The binder covered a mostly helical surface of a UPF0033 domain-containing protein from Gammaproteobacteria, where a methionine-rich hydrophobic patch lay beside several charged residues.

Target sequence: MMWFFGKKPARQSVTVKCEGRVVDIHELGSIHIQVSIDCRGAVCPRPQMLTMKALDQMQEGEVVELLVDNPGSAEAIPAMTLTLGSFHLATIRETDYWSIYLRKGATDSTGQT

Starting minibinder, 86 residues: SKYFVYERFLYIFRRLAKAGKSPYSDEVGNILADFLEENNLSDKDIDELEEFLSNVFEEEGNEVAEFEALQFVKKARLFLRIKRNQ

This is the structural model for those sequences.
């Protein structure tokens, strides 16, 4: 088998949870999280890729939480929301990682169907 | 099936990426939106294009290229919607 069909067997520590839960964000209050992606240990562009794919599968108004410890990803993820038509709600610096909260925007952000 | 159109998109993407063009560039957005429009790709077709590109680069084991190609599609989709609003 050629590797063209197989994904690399080495895995970065990435956990995706789709359980609804509530997170209290100091300056935003209670936010309901639909998806949480733990990308700590992952390098660019894996956190960004997983974020983009998660947003593709989410409904408008839903929130995804990203945990990243790569500074490049922590900067790039909020920046890419402009192209995705989604919204950056917050980035919270923890002791050794960032928690990033994004809200899924409308698929027709220009106001047309 | 529109696979030959998806293969032409991949060809254009590879050339733009090799030339160092940014997925954040308005020039790239316009070029690719024009391509999507000229080939009458629906939103469903563009979803299939993304899946096609993901499969190509997953098979090659190239996550950087996969991410970049999908960003190019997202940019093109945005610009196509802007064109339809004008």
């Amino acid at each position: 088998m050629m590797w063209f069909f197989g994904k690399k067997p080495a895995r970065q520590s990435v956990t995706v949870k789709c359980e609804g839960r509530v997170v209290d964000i100091h300056e935003l209050g209670s936010i309901h999280i639909q998806v949480s992606i733990d990308c700590r240990g992952a390098v660019c562009p894996r956190p960004q890729m997983l974020t983009m794919k998660a947003l593709d599968q989410m409904q408008e108004g839903e929130v995804v939480e990203l945990l990243v410890d790569n500074p490049g990803s922590a900067e790039a993820i909020p920046a890419m929301t402009l192209t995705l038509g989604s919204f950056h709600l917050a980035t919270i610096r923890e002791t050794d990682y960032w928690s990033i909260y994004l809200r899924k925007g409308a698929t027709d952000s220009t106001g047309q169907t | 099936s529109k696979y030959f159109v998806y293969e032409r998109f991949l060809y254009i993407f590879r050339r733009l990426a090799k030339a160092g063009k940014s997925p954040y560039s308005d020039e790239v957005g316009n070029i690719l939106a024009d391509f999507l429009e000229e080939n009458n790709l629906s939103d469903k077709d563009i979803d299939e294009l993304e899946e096609f590109l993901s499969n190509v680069f997953e098979e090659e084991g190239n996550e950087v290229a996969e991410f970049e190609a999908l960003q190019f599609v997202k940019k093109a989709r945005l610009f196509l919607r802007i064109k339809r609003n004008q």

The binder's fourth helix supplied most contacts. Its F67 lay against target P45, Q48, M49, M52 and M80, while V64 met target P45 and L70 met target M52. All structures and binding outcomes here were computed, and none was measured. Each step made one mutation in the reference, the best design so far.

## Step 1: position 5

V to I at position 5 was predicted to impair binding. This first-helix valine had no steady target contact, yet the variant could not be placed confidently on the target. The contacts did not explain why.

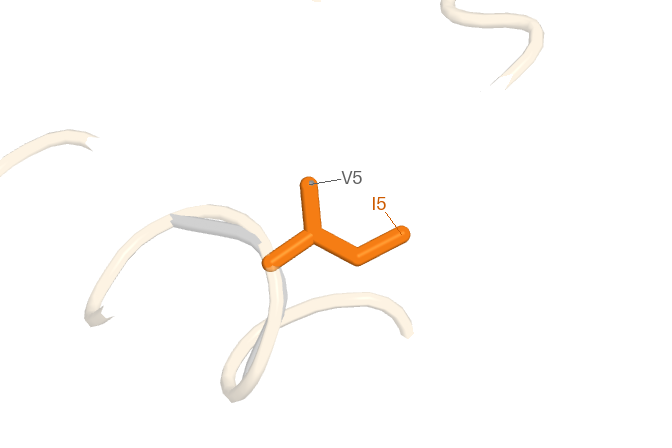
V to I at position 5, overlaid on the earlier pose, with the old side chain gray, the new orange, and target residues, blue in close-ups, too distant to appear. Dashes in these pictures mark polar contacts in a single prediction; only those that persist from model to model count as bonds in the text.

## Step 2: position 30

With N to Q at position 30, predicted affinity stayed about the same. Neither amide engaged the target steadily from the second helix, and the reference kept N30.

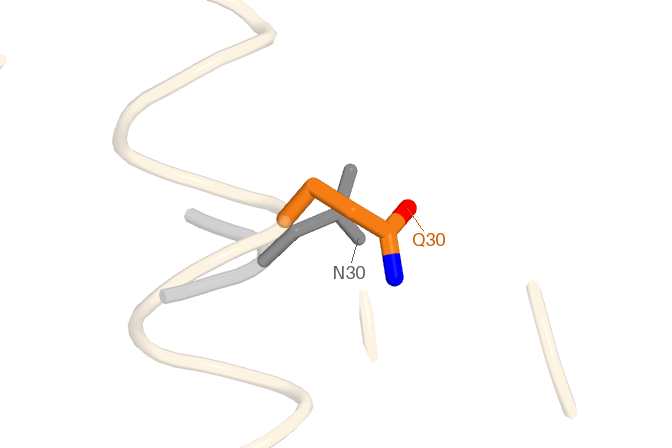
N to Q at position 30, with no target residue nearby.

## Step 3: position 62

Within the binder, N to S at position 62 decreased predicted affinity. The loop asparagine had no steady target contact to lose, so the uncertain pose with serine went unexplained.

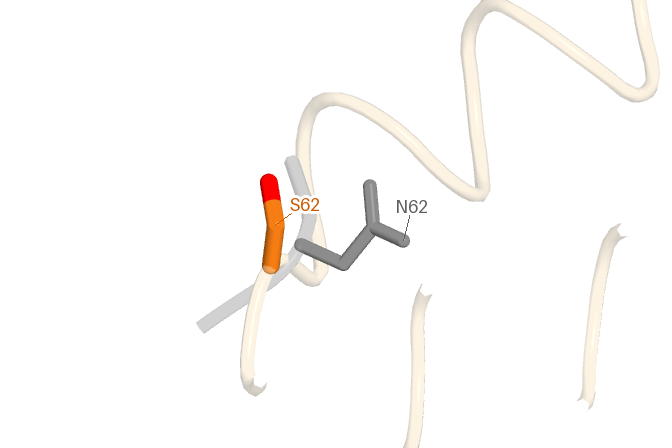
N to S at position 62, with no target residue nearby.

## Step 4: position 59

With E to L at position 59, the complex was expected to be less stable. This third-helix glutamate had no consistent target partner, but exchanging its charge for a hydrophobic group left the binder's placement unreliable.

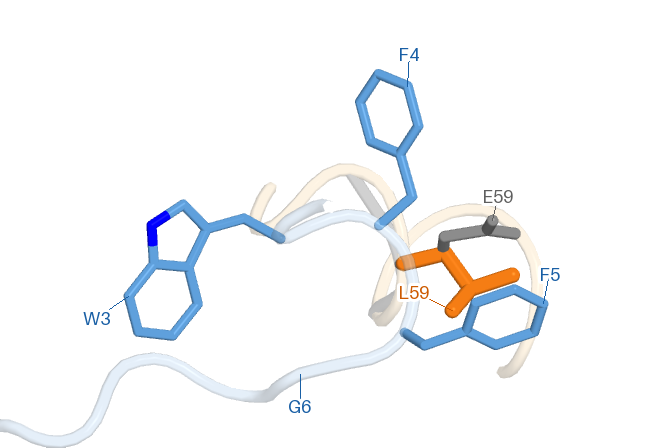
E to L at position 59, overlaid on the earlier pose beside target W3, F4, F5 and G6.

## Step 5: position 59

After E to W at position 59, modelled binding was reduced. Like leucine, the large aromatic side chain yielded no convincing pose.

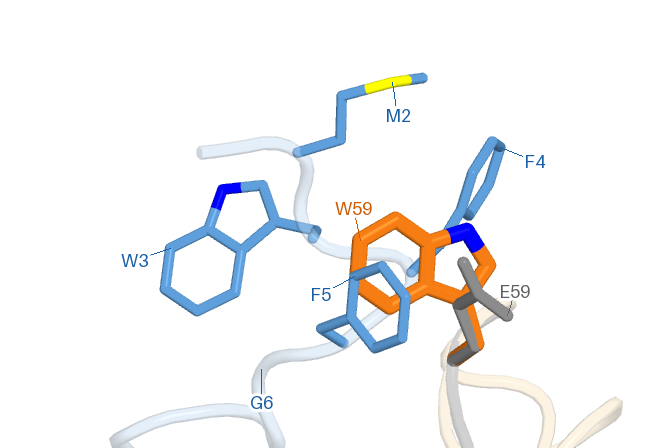
E to W at position 59, overlaid on the earlier pose beside target M2 through G6.

## Step 6: position 81

R to K at position 81 gave a binder predicted to be on par with the reference. The fourth-helix arginine had hydrogen-bonded to the backbone of target T107, whereas lysine, also positive, only grazed target D108 and T110. R81 was retained.

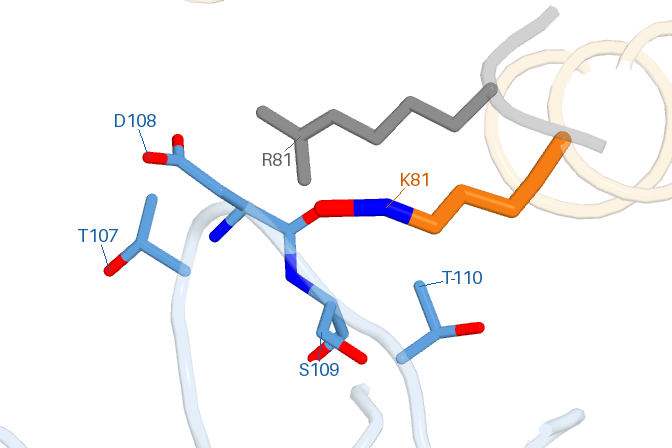
R to K at position 81, with target T107, D108, S109 and T110.

## Step 7: position 59

E to S at position 59 impaired predicted binding, again leaving the pose uncertain. Small polar, aliphatic and aromatic replacements had all fared worse, suggesting that the negative charge mattered, although no target contact showed how.

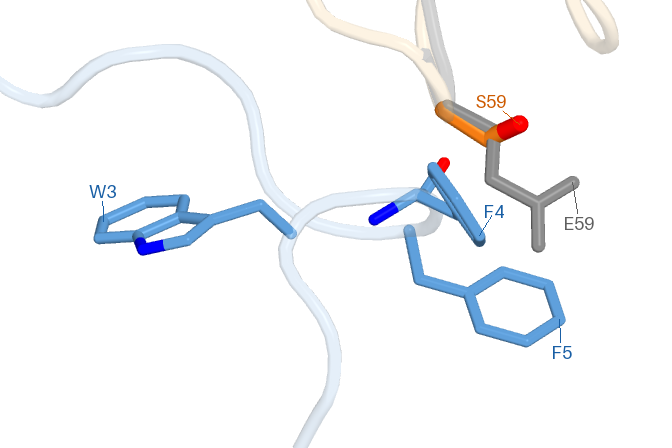
E to S at position 59, overlaid on the earlier pose beside target W3, F4 and F5.

## Step 8: position 75

With K to L at position 75, predicted affinity went down. The fourth-helix lysine only brushed target T83, too little contact to explain why the leucine variant lacked a reliable pose.

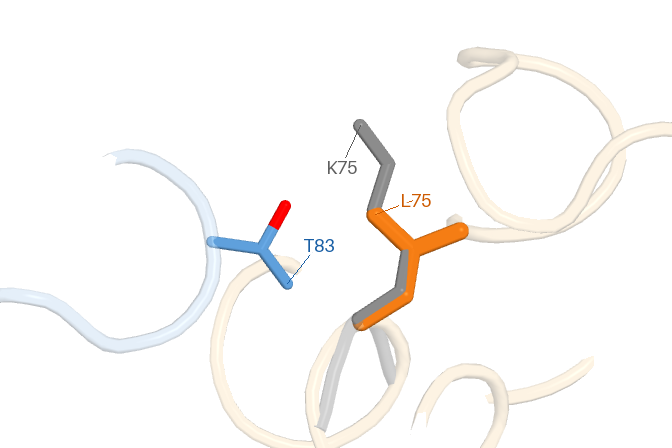
K to L at position 75, overlaid on the earlier pose beside target T83.

## Step 9: position 81

The R to I mutation at position 81 decreased computed affinity and left the placement doubtful. Isoleucine's side chain could not hydrogen-bond to target T107. Since lysine was tolerated without that bond, the loss more plausibly reflected removing a long, positive side chain near target D108.

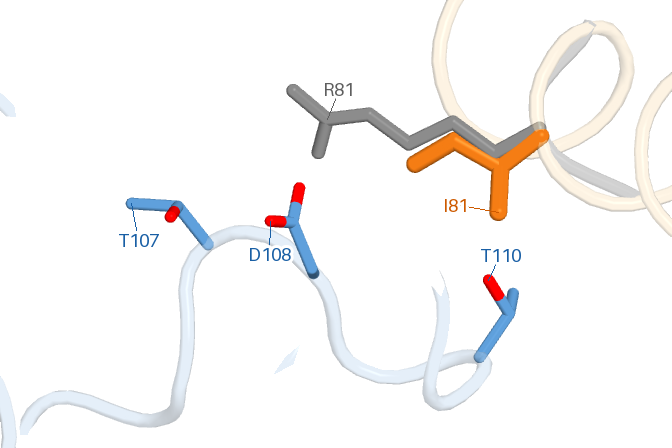
R to I at position 81, overlaid on the earlier pose beside target T107, D108 and T110.

## Step 10: position 60

Once the binder acquired E to K at position 60, the modelled complex was less stable and its arrangement uncertain. E60 had no steady target contact to explain this, though the result echoed the apparent preference for an acid at its third-helix neighbour, E59.

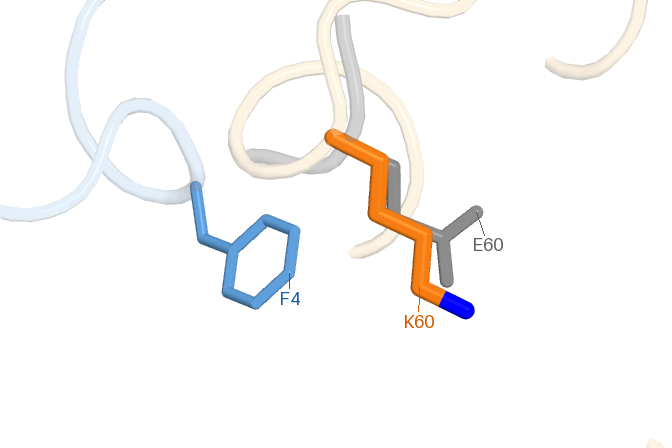
E to K at position 60, overlaid on the earlier pose beside target F4.

## Step 11: position 71

After Q to F at position 71, predicted binding was greatly improved. Glutamine had made no steady contact from the fourth helix, whereas phenylalanine nestled against target M52, M80, T83 and L84. Binder K75 also settled against target T83. The ring probably helped by burying more of the hydrophobic patch beside binder F67, since flexible methionines accommodate aromatic rings well. This variant became the reference.

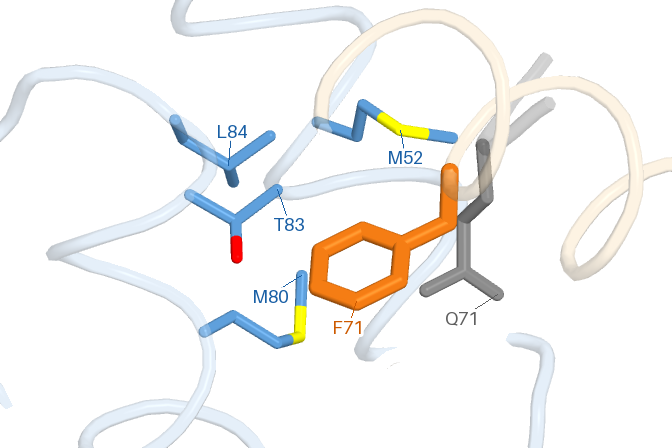
Q to F at position 71, with target M52, M80, T83 and L84.

## Step 12: position 66

E to R at position 66 gave a binder predicted to be far poorer than the reference. The fourth-helix glutamate had rested against target M49 and formed a salt bridge with target K53. Arginine kept neither contact, and the pose shifted. Binder K21 and P23 reached target W3, and binder Y24 reached target M80, but E63 lost its bridge to target R46 and F67 left target P45.

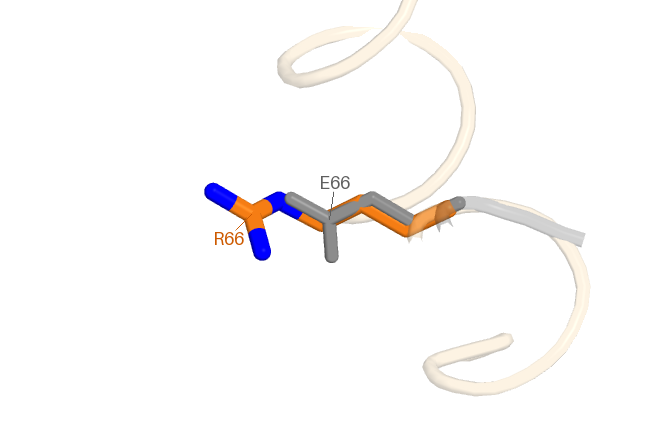
E to R at position 66, with the old binder overlaid on the new pose and no target residue nearby.

## Step 13: position 74

K to R at position 74 was computed to impair binding. Both residues, on the fourth helix, contacted target M52 and L84 and formed a salt bridge with target D56. However, binder E66 lost its bridge to target K53, and binder K75 left target T83. The bulkier arginine may have disturbed these contacts, outweighing the removal of an unfavorable approach between binder E50 and target D56.

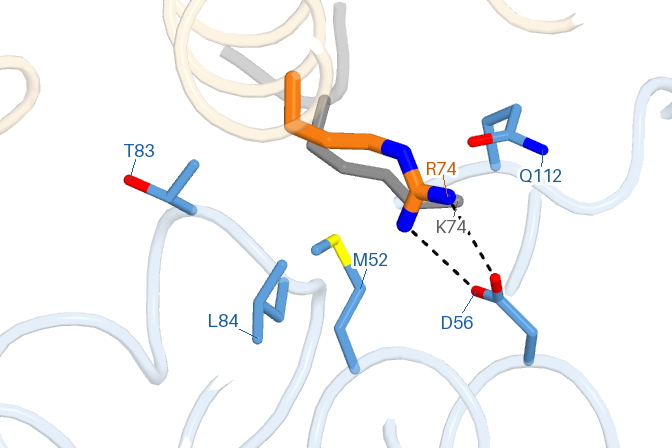
K to R at position 74, with target M52, D56, T83, L84 and Q112.

## Step 14: position 74

With K to F at position 74, predicted affinity fell sharply, and no dependable pose emerged. Lysine had offered both a hydrocarbon stem for target M52 and L84 and a charged tip for target D56. A rigid, neutral ring presumably could not fill both roles.

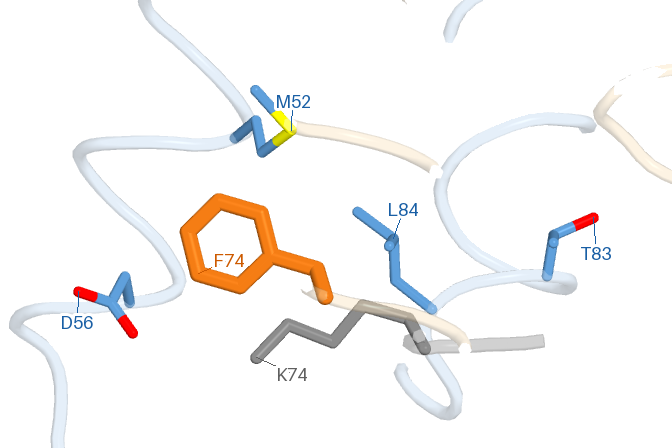
K to F at position 74, with target M52, D56, T83 and L84.

## Step 15: position 78

Within the fourth helix, L to D at position 78 greatly decreased predicted affinity. Leucine had lightly touched target L82 and T83, while aspartate made no steady contact. A regained salt bridge from binder E58 to target K53 did not compensate. Such light contacts hardly explained the loss, but a charge beside the hydrophobic patch, or aspartate's low helix propensity, may have contributed.

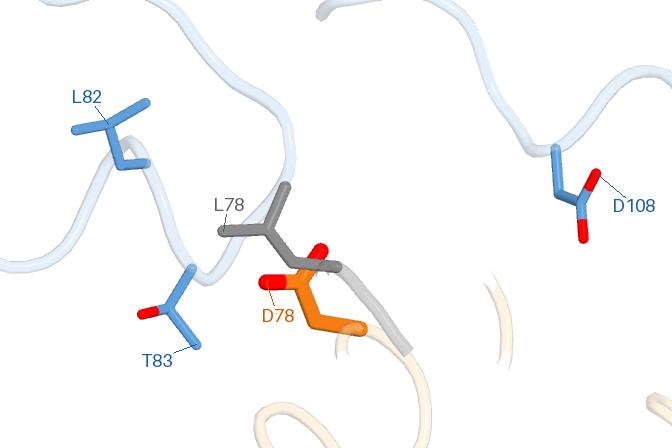
L to D at position 78, with target L82, T83 and D108.

## Step 16: position 63

With E to Q at position 63, the complex was expected to be far less stable. This fourth-helix glutamate had lain against target P45 and R46, forming a salt bridge with the latter. Glutamine kept only the P45 contact. The pose shifted, bringing binder L70 onto target M49 and breaking the bridge from binder E66 to target K53. Because the side chains were similar in size, lost charge was the likeliest cause.

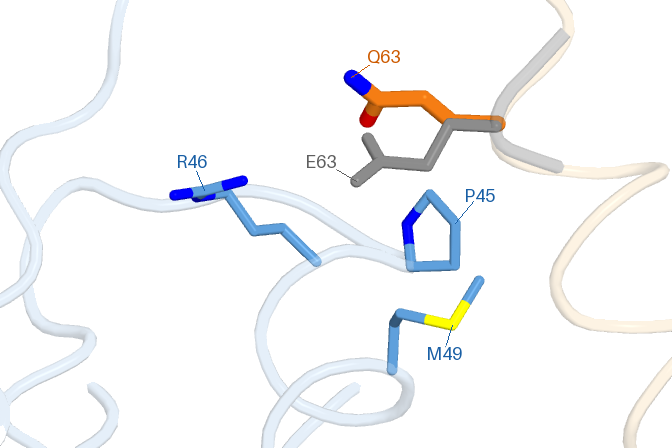
E to Q at position 63, with target P45, R46 and M49.

## Step 17: position 66

After E to D at position 66, modelled binding was greatly reduced. Aspartate kept the charge but engaged neither M49 nor K53 on the target. In the shifted pose, binder F13, E63 and V64 met target F5, M49 and P9, respectively, while F67 lost target P45 and K74 lost target L84. Together with the arginine result, this suggested that the position needed both glutamate's charge and its reach.

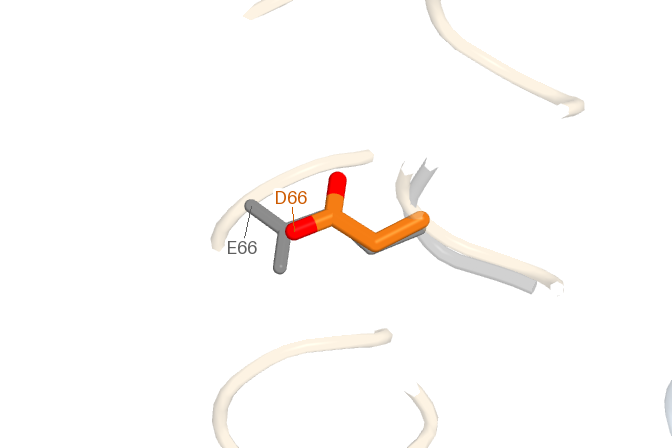
E to D at position 66, with the old binder overlaid on the new pose and no target residue nearby.

## Step 18: position 72

F to L at position 72 gave a binder predicted to be better than the reference, and the mutation was kept. Neither fourth-helix residue contacted the target steadily, but binder R81 recovered its hydrogen bond to the backbone of target T107. The benefit was probably indirect, perhaps through a small adjustment in helix packing.

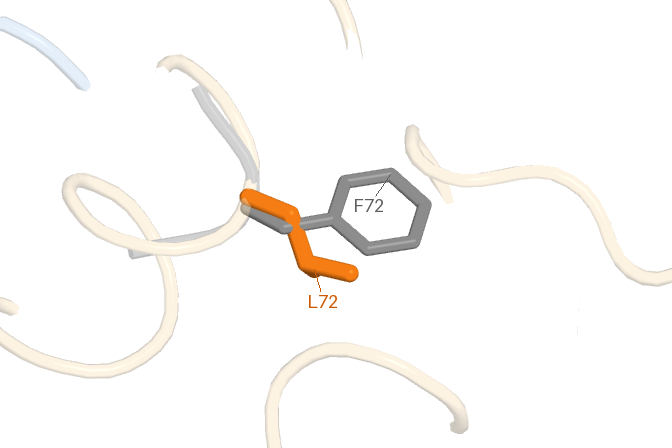
F to L at position 72, with no target residue nearby.

## What the predictions favored

The best design carried Q to F at position 71 and F to L at position 72. It had a confidently modelled interface and was predicted to bind far better than the start.

Final sequence: SKYFVYERFLYIFRRLAKAGKSPYSDEVGNILADFLEENNLSDKDIDELEEFLSNVFEEEGNEVAEFEALFLVKKARLFLRIKRNQ

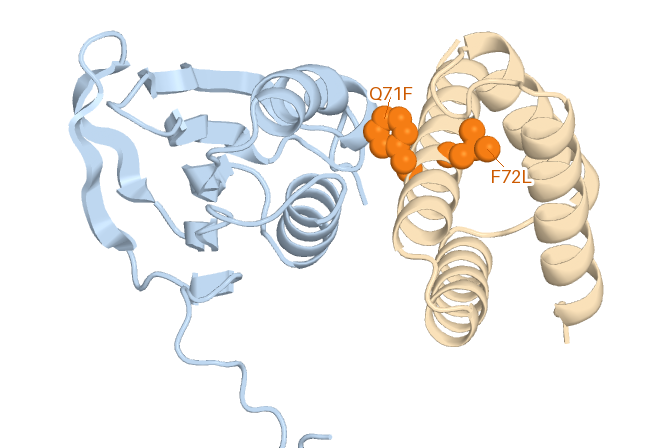
The final complex, with the target pale blue, the binder pale orange and the changed side chains as orange spheres.

The predictions favored a helix presenting a hydrophobic face to the target's methionine-rich patch. Binder F67 and F71 supplied aromatic rings, supported by aliphatic V64, L70 and L78 against target P45, M52 and L82, respectively. Around that face, they favored specific charged residues: glutamate at 63 for target R46, glutamate at 66 for target K53, and lysine at 74 for target D56. Position 81 accepted arginine or lysine, and leucine was preferred to phenylalanine at 72.

The predictions argued against aspartate at 78, the hydrophobic replacements tried at 74, 75 and 81, and even conservative swaps at 63, 66 and 74. They also warned against treating residues without steady target contacts as free to change, since every mutation tried at binder positions 5, 59, 60 and 62 weakened predicted binding.